The binder covers a largely helical patch on a thioredoxin-dependent peroxiredoxin from Deinococcus. Threonine, glutamine and leucine side chains line this surface, together with several arginines and parts of the neighbouring loops. The binder itself is a helical minibinder of 94 residues.

Target sequence: MPLHTGDRVPDFTAQQDSGRPYAPAPGRWRVLFFFPKTATTHCQLQARRYQALAAEFQAHGVDIVGVNGDPKQEQARFRELCKLDYPLLDDRKQEITTLFGVLDDPWPDEEVRRPRRETFLVAPDGIITDHWTEVNPGQDAETVLARVRERMEAELQV

Starting binder sequence: SLEGVMGSMDPTQLDLVQVLLDQAARAQRRLDADPRAAEELRSAIRDDLQPIEPEALAGAGFTPEQQRAVRAEFGGIFQRLLERAERLYAAARQ

Backbone model:
């Protein structure tokens, strides 16, 4: 069953592209952005925009996490090319993509299925508070950051 | 020229230009190092022409002057890389 706004993200085990374990940091929000293919201009643009805003996400207590199923070597090249400091989850087996329900229909002339470009904002208690299904790779990071700021301002008004 | 319009671009537009530069340099280096990369790179280079089509650039907020500069800089670069990849691919099949 696909996950939607209001759902709790089930526990899952994950490794980063480096092979190190991944676990959400206690008390922090996270944005999980799924992207289909590391070799494309749009995925590199999306990832660079998140990196450009990473200090602002961090200042609001939000961790950035990318999810993709390309081979480890391709993810390592992607990280190096885009100079990324945030985690990229190793989803070669597509377990995370399937858990979130964002596995795309097969691409033409490709037998490997890929994640759709969708983004989730997850609260510290594991609840999905926002879900974007029509992600613009050049605007995704700014859109999510604007939403984060709205939520943090609302919390201060309480 | 591209340099002449870059001062009016927003950060997302500048990142796109940088990604295009990186893609062109990577394709050049891979073809130089191993002509057999041409088979894979033909598709990748062809895909890099799409983000610089007029509709795509307009959708990303580029002005007509900026569109002309981006297309003048990258259109020829990617077209020449594609032609080179096609030649290397054809030669490898002989």
């Amino acid at each position: 069953m696909p996950l939607h706004t209001g759902d709790r993200v089930p526990d899952f085990t994950a490794q980063q592209d480096s092979g190190r374990p991944y676990a959400p940091a206690p008390g922090r929000w996270r944005v999980l952005f799924f992207f289909p293919k590391t070799a494309t201009t749009h995925c590199q643009l999306q990832a660079r925009r998140y990196q450009a805003l990473a200090a602002e996400f961090q200042a609001h207590g939000v961790d950035i996490v990318g999810v993709n199923g390309d081979p480890k070597q391709e993810q390592a090249r992607f990280r190096e090319l885009c100079k990324l400091d945030y985690p990229l989850l190793d989803d070669r087996k597509q377990e995370i993509t399937t858990l979130f329900g964002v596995l795309d229909d097969p691409w033409p002339d490709e037998e490997v299925r890929r994640p759709r470009r969708e983004t989730f904002l997850v609260a510290p208690d594991g609840i999905i508070t926002d879900h974007w299904t029509e992600v613009n790779p050049g605007q995704d990071a700014e859109t999510v950051l604007a939403r984060v700021r709205e939520r943090m301002e609302a919390e201060l008004q309480v | 020229s591209l340099e002449g319009v870059m001062g009016s671009m927003d950060p997302t537009q500048l990142d796109l230009v940088q990604v295009l530069l990186d893609q062109a340099a990577r394709a050049q280096r891979r073809l130089d190092a191993d002509p057999r990369a041409a088979e894979e790179l033909r598709s990748a280079i062809r895909d890099d022409l799409q983000p610089i089509e007029p509709e795509a650039l307009a959708g990303a907020g580029f002005t007509p002057e900026q569109q002309r500069a981006v297309r003048a800089e990258f259109g020829g670069i990617f077209q020449r890389l594609l032609e080179r990849a096609e030649r290397l691919y054809a030669a490898a099949r002989q």

Every structure and binding outcome here comes from a computational prediction, and none has been measured at the bench.

At the start, helix 2 of the binder supplies most of the interface. Its T12 and D15 meet target R49, V19 lies against target T41, Q44 and R48, D22 pairs with target R48, and Q23 hydrogen-bonds to target A39 and Q44. Helix 3 reaches target T41 through D48 and P51. Each mutant is built from the incumbent, the best design so far, and compared with it.

## Mutant 1: A60->L

Binder A60, in helix 4, has no consistent contact with the target. With leucine there, the mutant is predicted to bind far better and becomes the incumbent. L60 rests against target G138, and the backbone of binder G59 gains a hydrogen bond to target N136. The longer nonpolar side chain probably spans a gap that alanine leaves open, bringing helix 4 into the interface.

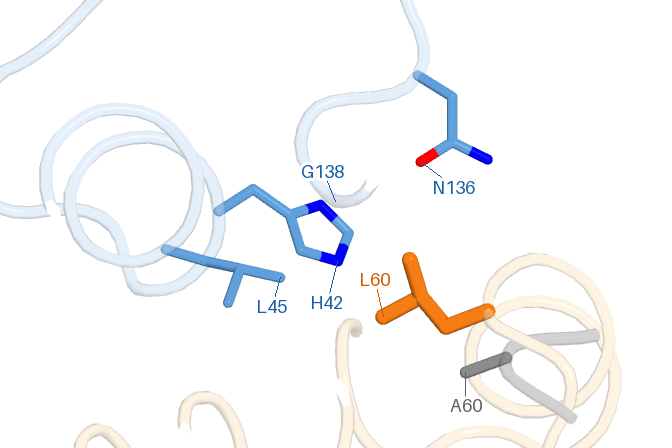
A60->L near target H42, L45, N136 and G138, with the old side chain in gray, the new one in orange and target residues in blue. Here and below, any dashes link polar atoms that lie close in one sampled model; the discussion ignores those that don't recur across predictions.

## Mutant 2: L20->Q and G59->L

Binder L20, in helix 2, only grazes target T41, while G59, in helix 4, makes the backbone hydrogen bond to target N136. The double mutant is a much poorer predicted binder and is dropped. It cannot be placed reliably on the target, so there are no new contacts to read. Glutamine may disturb the binder's own nonpolar packing, or leucine may not fit where glycine sits, but their effects cannot be separated.

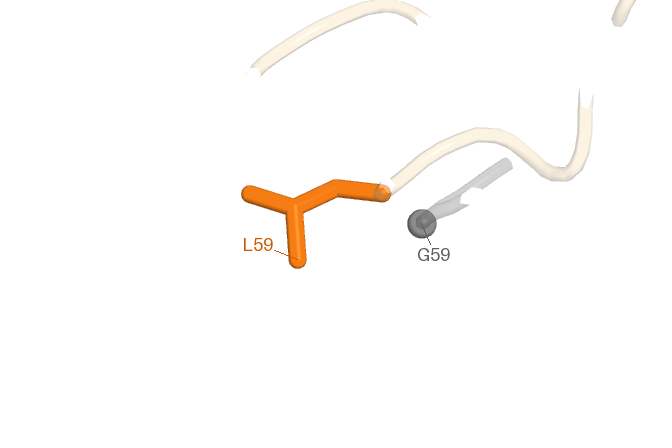
G59->L, with no target residue near enough to be drawn.

## Mutant 3: Q23->L

Binder Q23, in helix 2, hydrogen-bonds to target Q44 and to the backbone of target A39. The replacement is predicted to diminish binding sharply, and the incumbent stays. L23 leans on target T41 instead, and a salt bridge between binder D15 and target R48 disappears. Leucine is close to glutamine in size but lacks its amide, which likely leaves polar groups on the target without a partner.

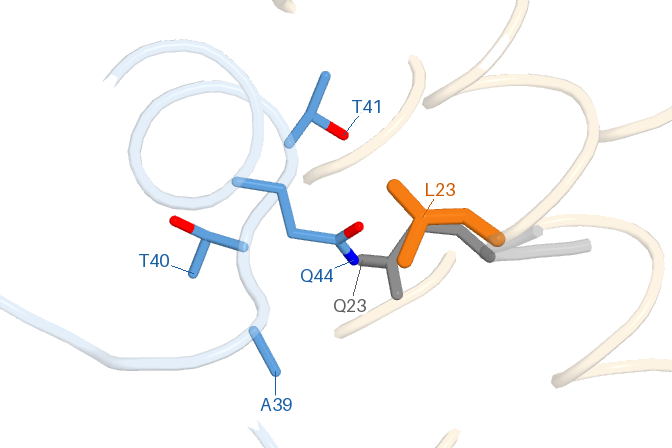
Q23->L beside target A39, T40, T41 and Q44.

## Mutant 4: D48->G

Binder D48, in helix 3, forms a hydrogen bond with target T41. The glycine mutant is predicted to bind far worse and is set aside. G48 makes only glancing contact with that threonine. The missing hydrogen bond need not be the cause: glycine also makes a backbone more flexible, and it may destabilize the helix.

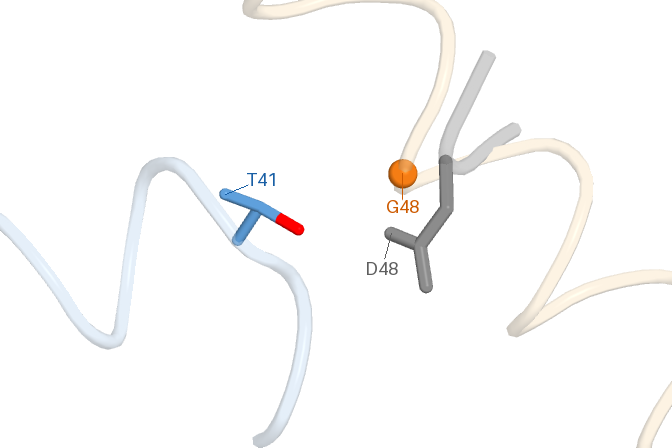
D48->G next to target T41.

## Mutant 5: L16->F

Binder L16, in helix 2, sits against target L45. Phenylalanine is predicted to boost binding and is carried forward. F16 keeps that contact and also reaches target T41, although binder D15 loses its salt bridge to target R48. The ring may fit this partly nonpolar surface better than leucine does, though the added contact is not necessarily the reason.

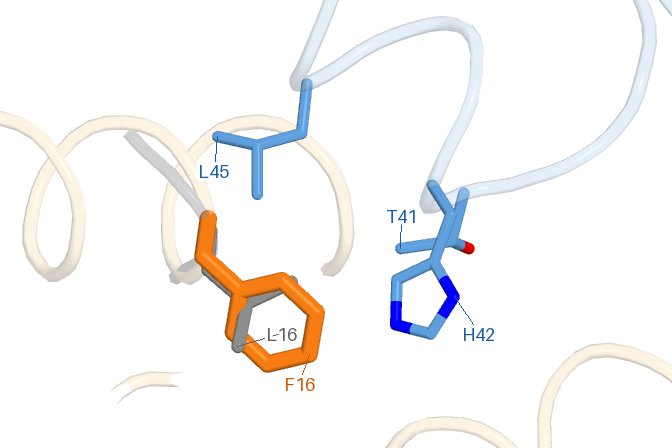
L16->F with target T41, H42 and L45.

## Mutant 6: L20->I and L60->I

In the incumbent, binder L20 brushes target T41, and binder L60 now lies on target L45. Changing both to isoleucine gives a far poorer predicted binder, so both leucines stay. I20 presses on target T41 and I60 still meets target L45, but the binder sits differently on the target. Isoleucine branches closer to the backbone, which could upset the fit at either position or at both.

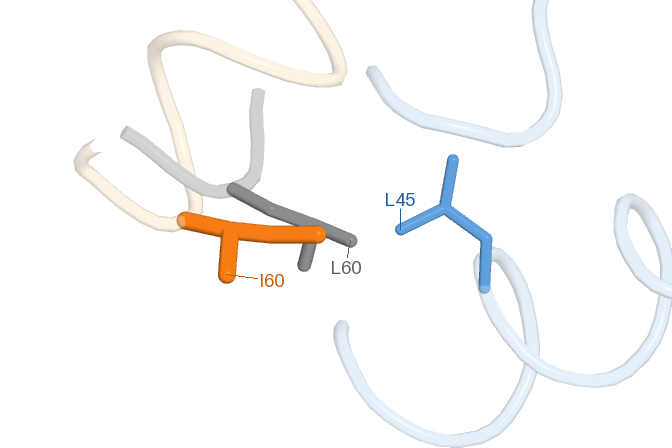
L60->I near target L45, with the old binder superimposed on the new pose.

## Mutant 7: Q23->L

This replacement returns with F16 in place, where binder Q23 still hydrogen-bonds to target Q44 and the A39 backbone. The mutant is predicted to bind much worse and is not kept. L23 again settles on target T41, and this time binder P51 loses contact with target H42. A nonpolar contact appears to be a poor trade for the amide's hydrogen bonds in either background.

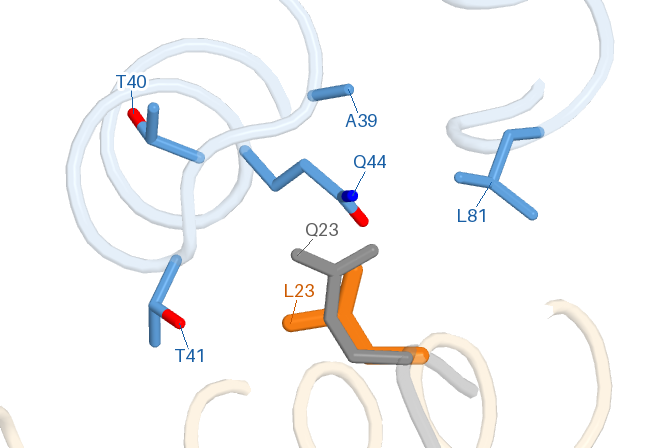
Q23->L among target A39, T40, T41, Q44 and L81.

## Mutant 8: D15->N

Binder D15, in helix 2, lies against target R49 and forms a salt bridge with it. Asparagine is predicted to diminish binding greatly, leaving the incumbent in place. No dependable bound arrangement emerges. Because asparagine has nearly the shape of aspartate without its charge, the result suggests that a negative charge opposite the arginine is what matters.

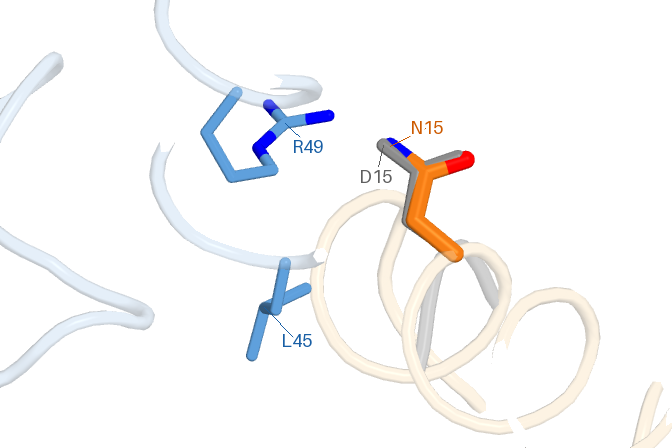
D15->N near target L45 and R49, with the mutant overlaid on the earlier design's pose.

## Mutant 9: Q23->L and Q67->L

Binder Q23 holds its hydrogen bonds to target A39 and Q44, whereas binder Q67, in helix 5, has no lasting contact with the target. This mutant is a much poorer predicted binder and is discarded. Its position on the target is uncertain. Q23->L is damaging enough alone to account for the result, so little can be said about Q67->L.

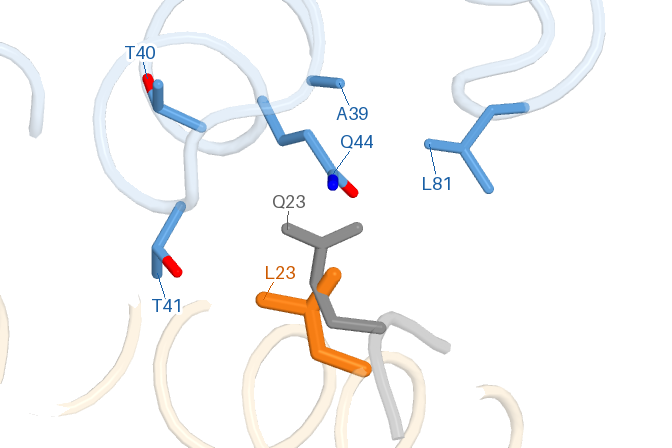
Q23->L with target A39, T40, T41, Q44 and L81.

## Mutant 10: D15->E and Q23->F

Both replacements fall in helix 2, where D15 pairs with target R49 and Q23 bonds to target A39 and Q44. Together they are predicted to diminish binding steeply, and the incumbent stands.

E15 preserves the salt bridge and touches target R48, while F23 lies on target T41 without the amide's hydrogen bonds. Binder F16 and L20 gain contact with target H42 and T41 respectively, and binder D47 pairs with target K37. Meanwhile, binder T12 loses a hydrogen bond to the target G138 backbone, and binder P51 leaves target T41. Losing Q23 is the likelier cause, given the leucine mutants, but this pair does not isolate it.

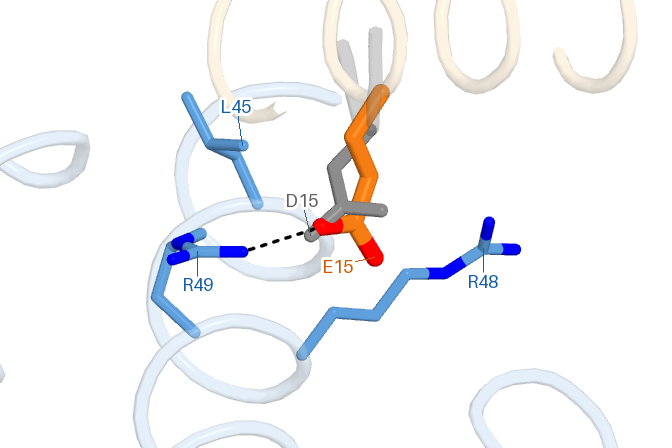
D15->E facing target L45, R48 and R49.

## Mutant 11: R26->D and P51->A

Binder R26, in helix 2, has no stable target contact in the incumbent, though it starts out near the like charge of target R77. Binder P51, in helix 3, touches target T41 and H42. The double mutant is a better predicted binder and takes over as incumbent.

D26 forms a salt bridge with target R77 and rests on target L81, while A51 retains contact with target T41. Binder D47 now meets target T40 and hydrogen-bonds to the T41 backbone, although binder R30 comes close to the positive charge of target R77. The charge reversal may suit this arginine-rich surface, and removing proline may let helix 3 settle more closely. Neither replacement can be credited alone.

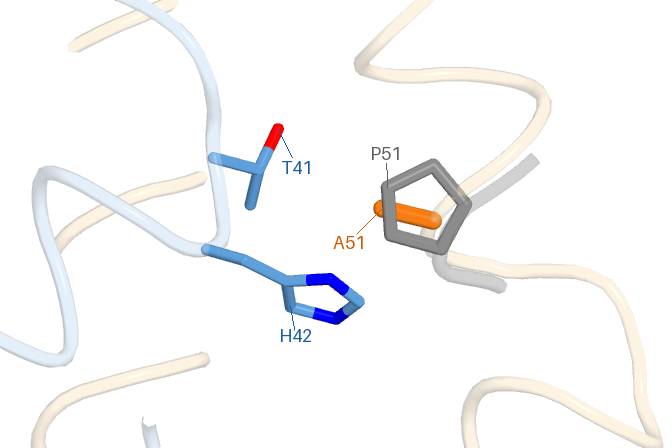
P51->A beside target T41 and H42.

## Mutant 12: D48->A

Binder D48 still hydrogen-bonds to target T41 from helix 3. The alanine mutant is predicted to bind better and becomes the incumbent. A48 hardly reaches the threonine, but binder Q23 now lies against it and hydrogen-bonds to it. The salt bridge from binder D26 to target R77 is lost.

The aspartate's hydrogen bond therefore looks dispensable. Alanine favors a helix and glycine does not, which could explain their opposite outcomes, although they are tested in different backgrounds.

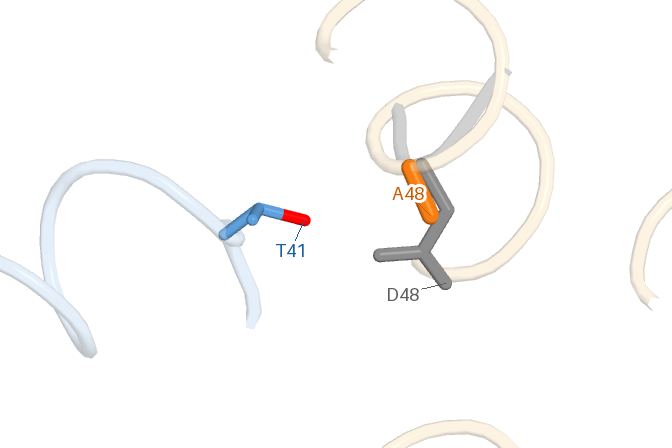
D48->A next to target T41.

## Mutant 13: V19->Y

Binder V19, in helix 2, nestles among target T41, Q44 and R48. With tyrosine, the mutant is predicted to bind far worse, so valine remains. The prediction settles on no convincing complex. The space probably suits a compact side chain, and a large phenol ring would hold the helix away from the target.

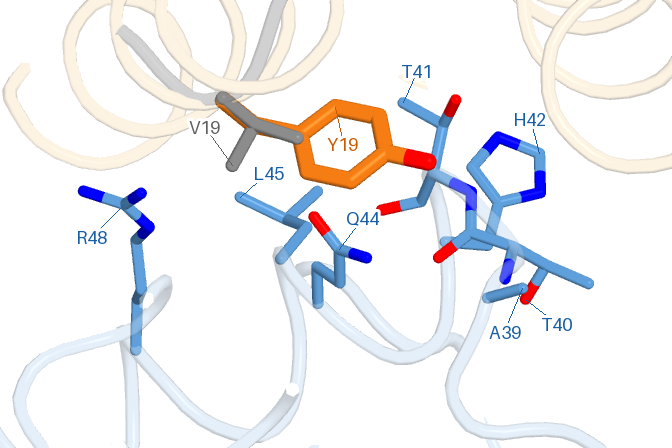
V19->Y overlaid on the earlier design's pose, amid target A39, T40, T41, H42, Q44, L45 and R48.

## Mutant 14: F16->V

Binder F16 spans target T41 and L45. The valine mutant is predicted to bind about as well, and the incumbent keeps phenylalanine. V16 touches only target L45, so the ring's reach to T41 seems unnecessary in this background. The contacts do not explain why phenylalanine improves on leucine yet only matches valine.

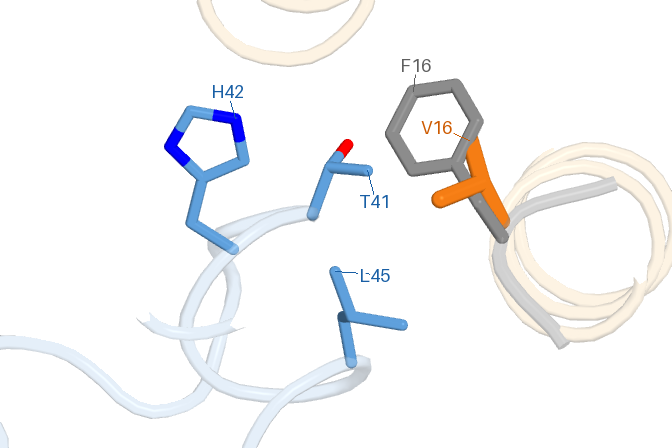
F16->V with target T41, H42 and L45.

## Mutant 15: D15->E

Binder D15, the salt-bridge partner of target R49, now becomes glutamate with no accompanying replacement. Predicted binding is essentially unchanged, and aspartate is retained. E15 keeps the salt bridge and lies along target L45, R48 and R49. Binder D22 gains packing against target R48, while binder T12 loses its packing against target R49. Charge seems to matter more than length here, which further implicates Q23->F in mutant 10.

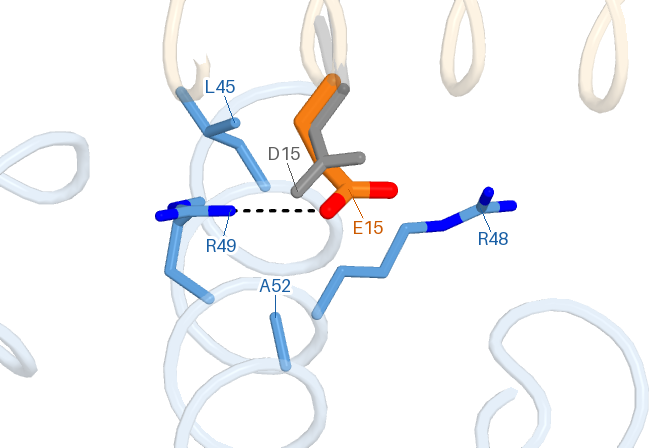
D15->E near target L45, R48, R49 and A52.

## The final design

The best design is mutant 12, which carries L16->F, R26->D, D48->A, P51->A and A60->L. It is predicted to bind far better than the start, and its interface is modelled with confidence.

Final binder sequence: SLEGVMGSMDPTQLDFVQVLLDQAADAQRRLDADPRAAEELRSAIRDALQAIEPEALAGLGFTPEQQRAVRAEFGGIFQRLLERAERLYAAARQ

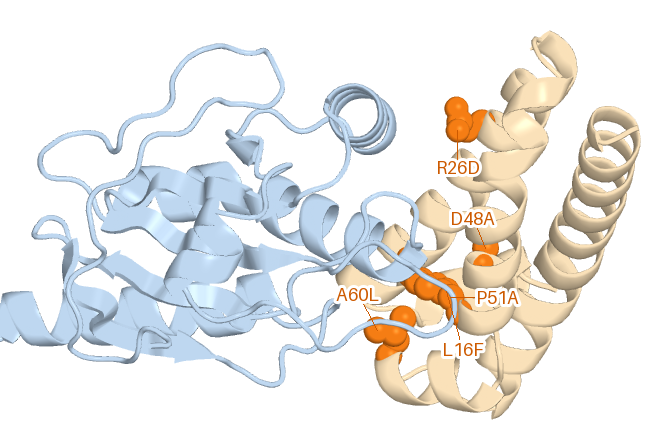
The whole final complex, with the target in pale blue, the binder in pale orange and side chains that differ from the start as orange spheres.

## What this target wants

The predictions favor a binder whose helix 2 sets acidic side chains against the target's arginines and nonpolar ones against target T41 and L45. Binder position 15 calls for a negative charge opposite target R49, from either aspartate or glutamate. Position 19 suits a compact valine, and position 16 accepts phenylalanine or valine on target L45. Position 23 favors glutamine, which in the final design hydrogen-bonds to target T41 and the A39 backbone. Binder T12, bonded to target R49 and G138, and binder D22, paired with target R48, also carry the interface but are never varied.

In helix 4, leucine at position 60, which ends up against target L45, gives the largest predicted gain of any step. Helix 3 does best with alanine at position 48, while its E40, S43 and D47 engage target R77, K37 and the T40–T41 segment respectively. Binder D26 and A51 are favored as a pair.

The predictions argue against neutralizing binder position 15, placing a bulky ring at 19, making 23 hydrophobic or putting glycine at 48. They also disfavor L20->Q with G59->L, and L20->I with L60->I, although the responsible member of each pair remains unknown.